Tuning a minibinder against a CYTH domain-containing protein

The target is a CYTH domain-containing protein from Bacteroidota.

Target sequence: MPKEIERKFLVDKTLWQQLEKPQGTYLRQGYLSTDPARTVRVRIAGERAYLTIKGKTTGISRSEWEYPIPLADARALLDELIPASIEKRRYVIEFEGRHWEVDAFEGANQGLLVAELELQSEEEAFALPPGWTGRYQRMPAM

Starting binder: QTTKENFEKLEKILLVYAESLPEEDREGFIEFIELLKEFFVEKNTSVRMIVLVLFELFDDLDDDMKEALNNIMKKGQ

All structures and effects described here come from a structural model, so they are plausible predictions that no measurement has verified.

Problem: Explain briefly how E24Q changes binding relative to the incumbent, the best design so far (here, the starting binder).

Solution: It leaves predicted binding as is. Binder Glu24, in helix 2, only grazes target Arg135, and Gln24 holds no lasting contact, so the charge seems to matter little. The incumbent stays.

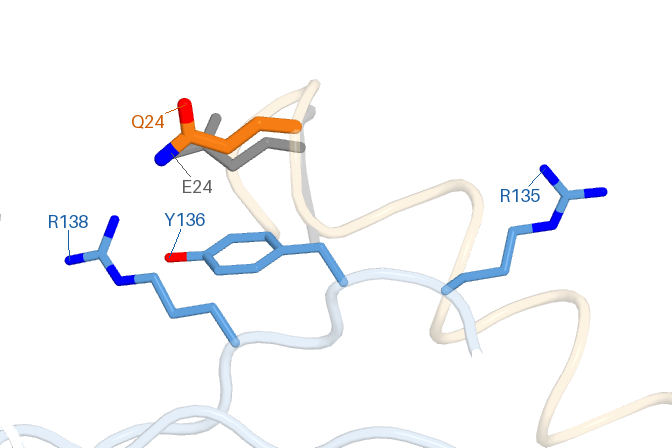
E24Q near target Arg135, Tyr136 and Arg138, with the old side chain gray, the new one orange and target residues blue. Here and below, any dashes link polar atoms that lie close in one sampled model; only those that persist from model to model count as bonds in the text.

Problem: F29L+F32W+V53Y: good idea or bad idea for binding?

Solution: Bad idea; predicted binding drops, and the incumbent stays. In binder helix 2, Leu29 still rests on target Tyr136, while Trp32 extends beyond target Leu10 to Phe9, Val114 and Gly134. In helix 3, Tyr53 adds a hydrogen bond to target Asn109, but binder Met49 loses its hold there. The added contacts do not explain the drop.

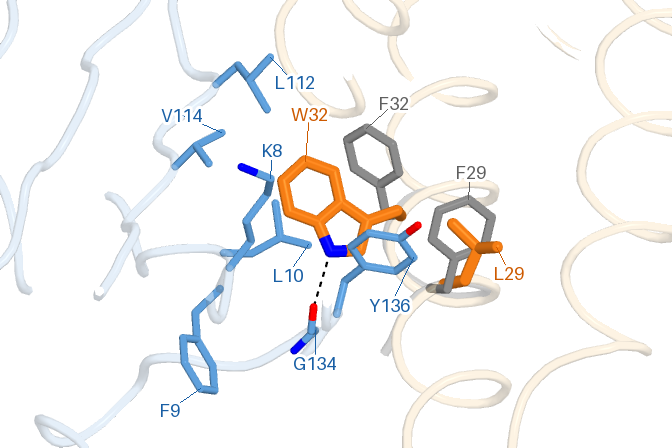
F32W and F29L with target Phe9, Leu10, Val114 and Tyr136.

Problem: Evaluate D25G+D60E against the incumbent.

Solution: This mutant probably matches the incumbent, which stays. Gly25 gives up helix 2's salt bridge to target Arg135, and binder loop position 60 is marginal as either acid. A new bridge from binder Asp59 to target Arg62 may compensate.

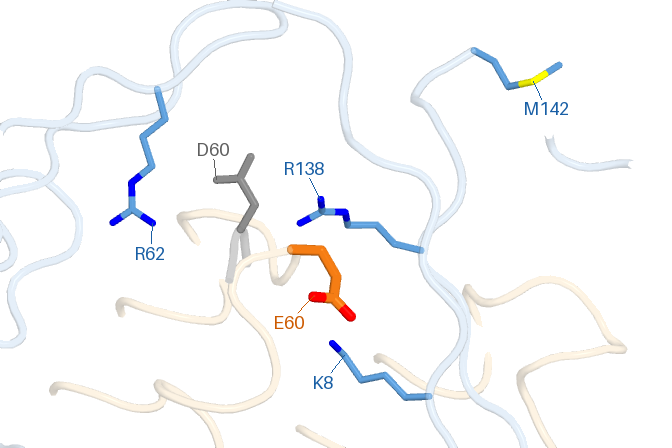
D60E near target Lys8, Arg62 and Met142.

Problem: How does E56D+K66R change binding?

Solution: It boosts predicted binding and becomes the incumbent. In binder helix 3, the shorter Asp56 keeps a hydrogen bond to target Gln29 and salt bridges to Arg43 and Lys88, loses the bridge to Arg90, and leans on Ile86. In helix 4, Arg66 still rests on target Pro36 and now lies against Arg62 despite their like charges. Either swap could be responsible.

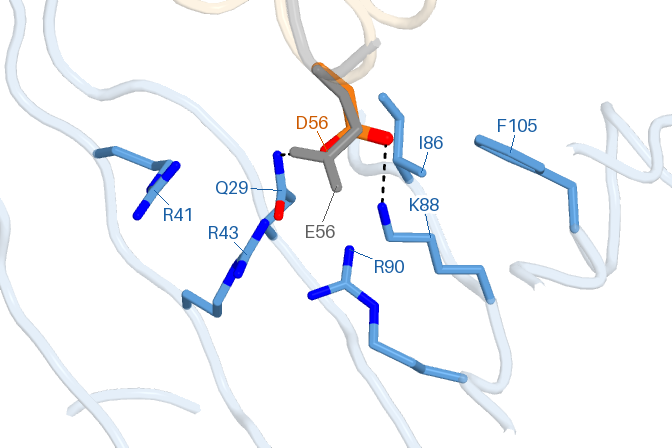
E56D among target Gln29, Arg43, Ile86, Lys88 and Arg90.

Problem: Is F29D+L52M+D59F a good idea for binding?

Solution: No, predicted affinity falls, and the mutant is dropped. Binder Asp29 loses the ring's packing on target Tyr136, and Met52, in helix 3, only brushes target Tyr31, Ala84 and Ile86, where leucine sat snugly. In the binder loop, Phe59 trades a salt bridge to target Lys54 for packing around Tyr31 and Arg41, apparently too little compensation.

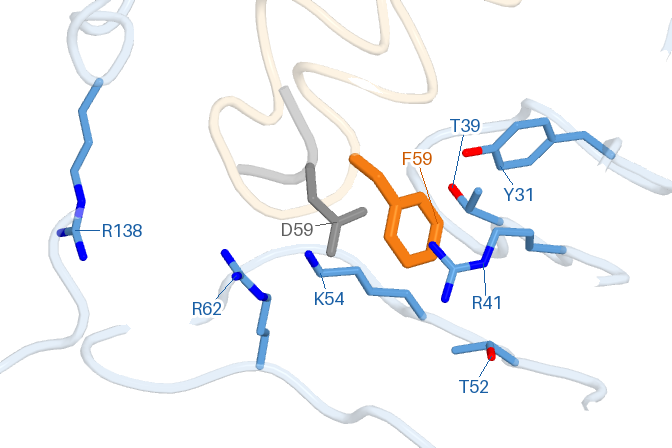
D59F with target Tyr31, Thr39, Arg41, Thr52 and Lys54.

Problem: How does M49Q compare with the incumbent?

Solution: It probably performs alike and is not kept. Binder Met49 lies against target Ala108 and Asn109. Gln49 retains Ala108 and hydrogen-bonds to the backbone of target Ser85, seemingly an even exchange of packing for polar contact.

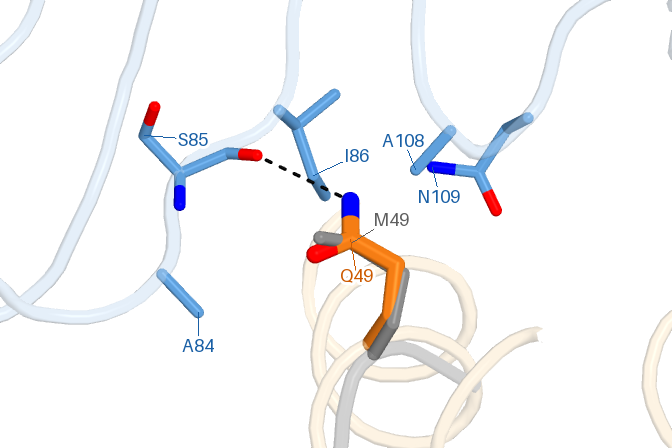
M49Q beside target Ser85, Ala108 and Asn109.

Problem: Explain what D56R+M73S does to binding.

Solution: It sharply erodes predicted binding, so the incumbent stays. Binder Arg56 still hydrogen-bonds to target Gln29, but the salt bridges vanish and its positive charge sits near target Lys88 and Arg90. That repulsion is the likely cause, though Ser73 in helix 4 also gives up methionine's contact with target Thr34.

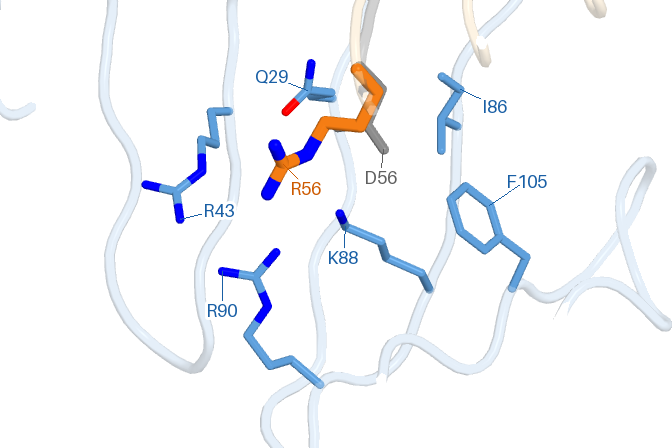
D56R with target Gln29, Arg43, Lys88 and Arg90.

Problem: D25E: good or bad for binding?

Solution: Good; predicted affinity rises, making this the incumbent. Binder Asp25 pairs with target Arg135 and Gln137, whereas Glu25 forms a salt bridge with Arg138 and lies along Met139 and Pro140. The pose shifts, bringing binder Leu21 and Phe29 onto target Pro140 at the expense of packing on Tyr136. The acid's extra reach plausibly allows this.

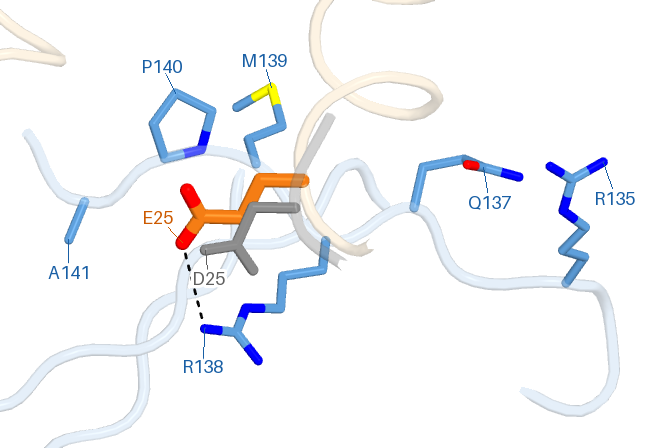
D25E with target Arg135, Arg138, Met139 and Pro140.

Problem: Weigh D56L+F58Y+D60E against the incumbent.

Solution: It probably underperforms and is discarded. Binder Leu56 nestles against target Ile86 and Phe105 but cannot pair with Arg43 or Lys88, again suggesting that an acid belongs here. The pose shifts too: binder loop residue 58 moves from target Lys8 and Pro140 to Tyr136, and Glu60 finds no partner.

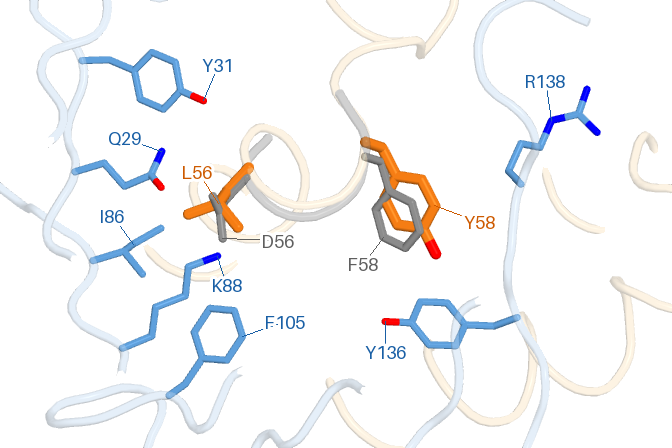
D56L and F58Y with target Ile86, Lys88, Phe105 and Tyr136.

Problem: How does M49L+D62N+D63S alter binding?

Solution: It weakens predicted binding, and the incumbent stays. Branched binder Leu49 only skims target Ser85, Ala108 and Asn109, which methionine reaches well. Ser63, in helix 4, loses aspartate's hydrogen bonds to target Thr57. Either loss could matter, whereas binder position 62 has little contact to lose.

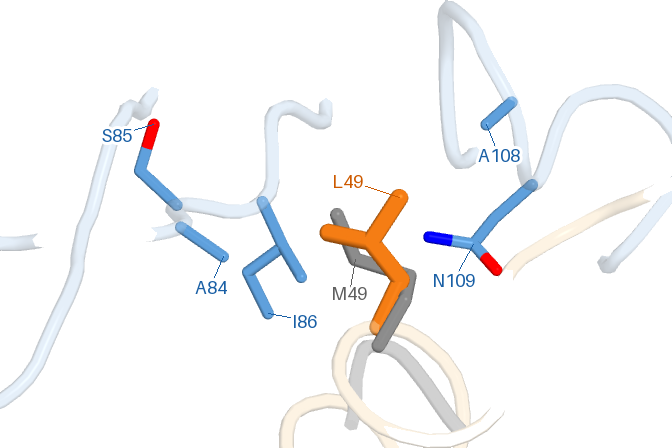
M49L near target Ser85, Ala108 and Asn109.

Problem: Is E25N a good idea or a bad one for binding?

Solution: A bad one; modelled binding drops, so Glu25 stays. Shorter and neutral, binder Asn25 loses the salt bridge to target Arg138 and the packing along Met139 and Pro140. Binder Leu21 and Phe29 also leave target Pro140. Since aspartate trails glutamate too, length appears to matter here.

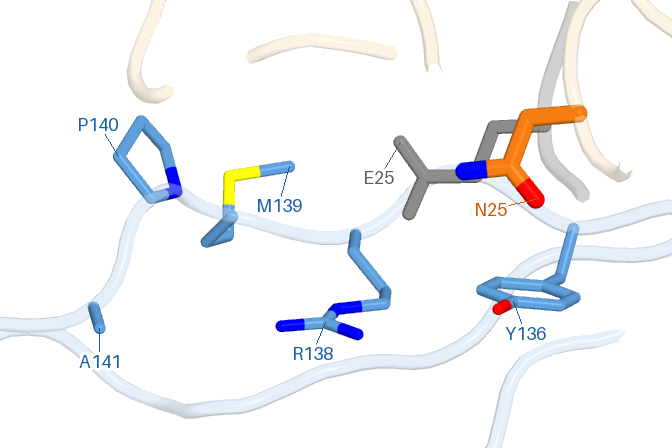
E25N with target Arg138, Met139 and Pro140.

Problem: Evaluate R48Y+D59F relative to the incumbent.

Solution: It likely falls short and is dropped. In binder helix 3, Tyr48 rests on target Ala84 just as arginine does. Phe59 again exchanges the salt bridge to target Lys54 for broad packing. Both mutants carrying Phe59 fare worse, which casts suspicion on the ring, though neither isolates it.

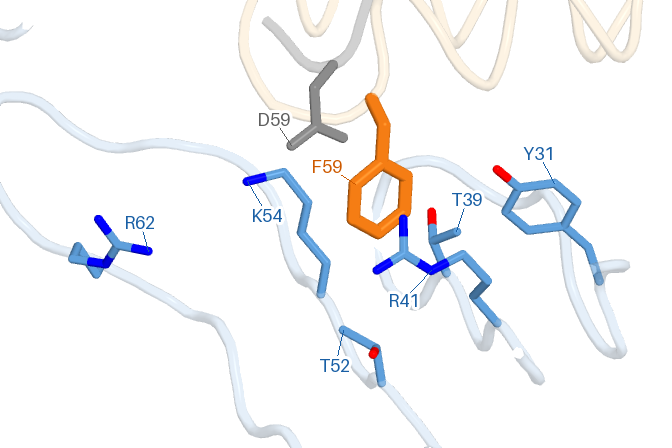
D59F against target Tyr31, Thr39, Arg41, Thr52 and Lys54.

Problem: Explain how E24Y+E27Y+F39G changes binding.

Solution: It erodes predicted binding, leaving the incumbent in place. In binder helix 2, Tyr24 settles on target Arg135, but Tyr27 forfeits a salt bridge to it. Gly39 removes the ring covering target Asn109 and Leu112, a plausible cost since glycine also tends to destabilize helices.

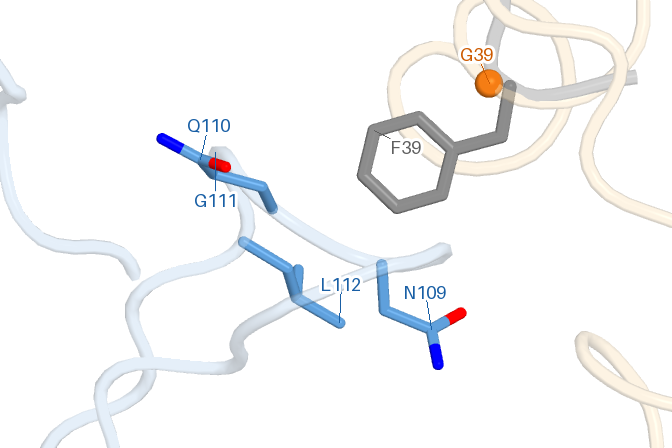
F39G beside target Asn109, Gln110, Gly111 and Leu112.

Problem: I13V+F55Y+M65T: good idea or bad idea?

Solution: Good idea; predicted affinity rises, and this becomes the incumbent. Binder positions 13 (helix 1) and 65 (helix 4) have no lasting target contact before or after. Tyr55, in helix 3, keeps target Thr34 but leaves Tyr31. The pose shifts: binder Phe29 regains target Tyr136, and Glu25 trades its Arg138 salt bridge for a hydrogen bond to the Met139 backbone. The contacts do not single out a cause.

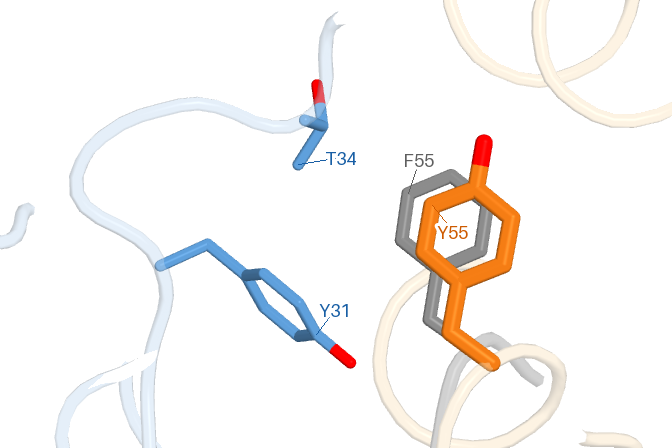
F55Y with target Tyr31 and Thr34.

Problem: How does L36R+D56E+R66P measure up to the incumbent?

Solution: It probably does far worse and is discarded. The model cannot place it reliably, so its contacts are unknown. Glu56 is tolerated in the starting binder, which points toward the other swaps. Pro66 may disrupt helix 4 where it meets target Pro36, and Arg36 may put a charge near hydrophobic target Leu10 and Leu112.

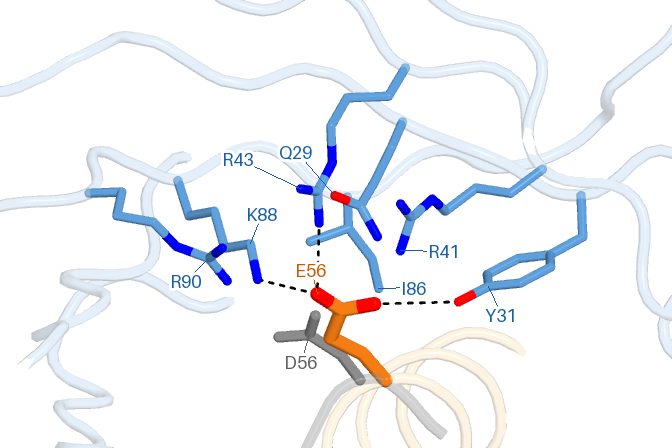
D56E with target Gln29, Arg43, Lys88 and Arg90.

Problem: What does F32W+D59N do to binding?

Solution: Predicted binding is about unchanged, and the incumbent stays. Binder Trp32 keeps target Lys8, Phe9 and Leu10 and adds Val114 and Arg135. Asn59 sheds both a salt bridge to target Arg138 and an unfavorable approach to Glu6. Gains and losses may cancel.

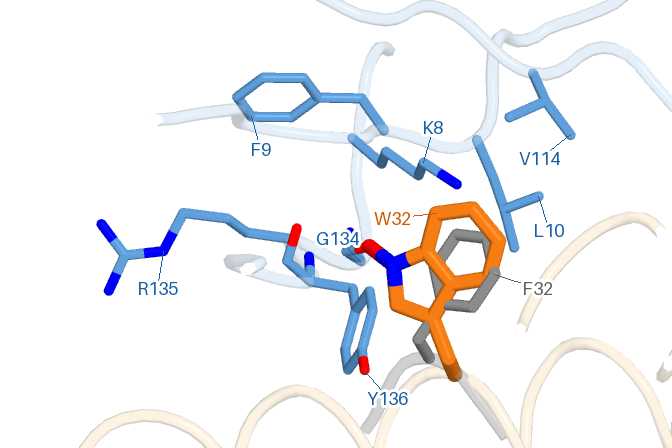
F32W with target Lys8, Phe9, Leu10, Val114 and Arg135.

Problem: M49Q on the present incumbent: good or bad for binding?

Solution: Neither, really; predicted binding holds steady, and Met49 stays. In place of methionine's packing on target Asn109, binder Gln49 hydrogen-bonds to it and to the Ser85 backbone. This site seems to accept either long, flexible side chain.

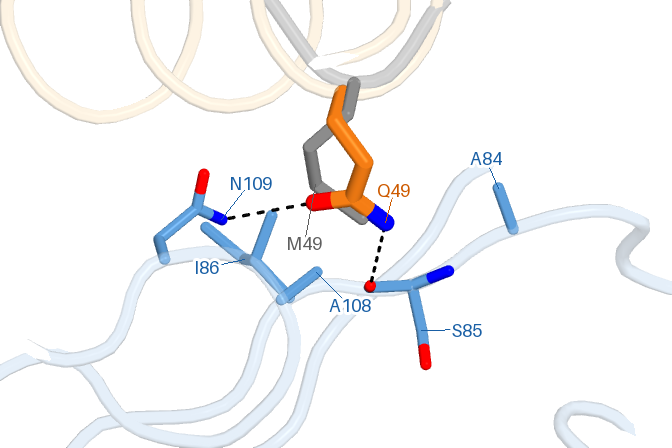
M49Q among target Ser85, Ala108 and Asn109.

Problem: Evaluate L35E+D63P against the incumbent.

Solution: It probably matches the incumbent and is not adopted. In binder helix 2, Glu35 still lies against target Leu10. Pro63 loses the hydrogen bonds to target Thr57 but packs against it and Lys56. Proline is often tolerated near the start of a helix, which may apply here.

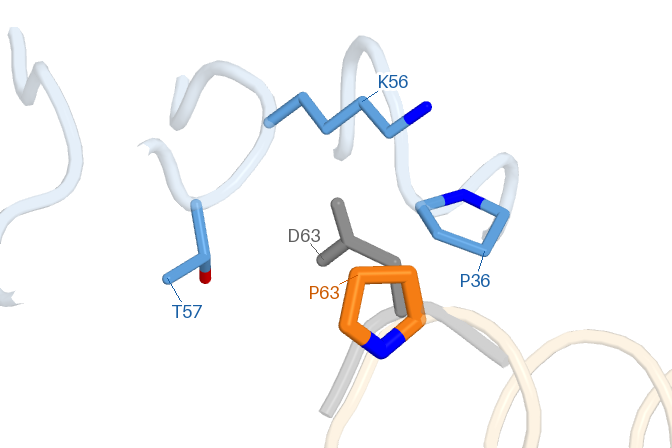
D63P with target Pro36, Lys56 and Thr57.

The best design overall carries I13V+D25E+F55Y+E56D+M65T+K66R. It is predicted to bind far better than the starting binder, with a confidently modelled interface.

Final binder: QTTKENFEKLEKVLLVYAESLPEEEREGFIEFIELLKEFFVEKNTSVRMIVLVLYDLFDDLDDDTREALNNIMKKGQ

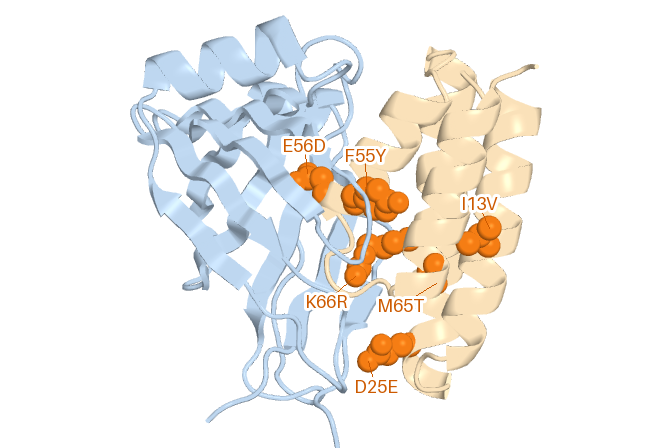
The final complex, with the target pale blue, the binder pale orange and the side chains that differ from the start as orange spheres.

For this target, the predictions favor an acid at binder position 56, facing target Gln29 and Lys88; the best design uses aspartate. They also favor glutamate at binder position 25, long enough to lie along target Gln137 to Met139, which is the only gain traced to a single swap.

Hydrophobic packing surrounds these anchors in the favored model. Binder Phe29 and Phe58 meet target Tyr136, Phe32 covers Lys8 to Leu10, and Phe39 covers Asn109 to Leu112. Binder Leu52, Val53 and Leu57 spread over target Tyr31, Ile86, Phe105 and Val114, while Tyr55, Asp63, Arg66 and Asn70 hold the target loops at Thr34, Pro36 and Thr57. Binder position 49 accepts methionine or glutamine, and position 24 tolerates losing its charge.

The predictions disfavor asparagine at binder position 25 and, on evidence from combined swaps, arginine or leucine at 56, glycine at 39, phenylalanine at 59, and arginine at 36 together with proline at 66. Larger side chains with more contacts do not by themselves improve predicted binding.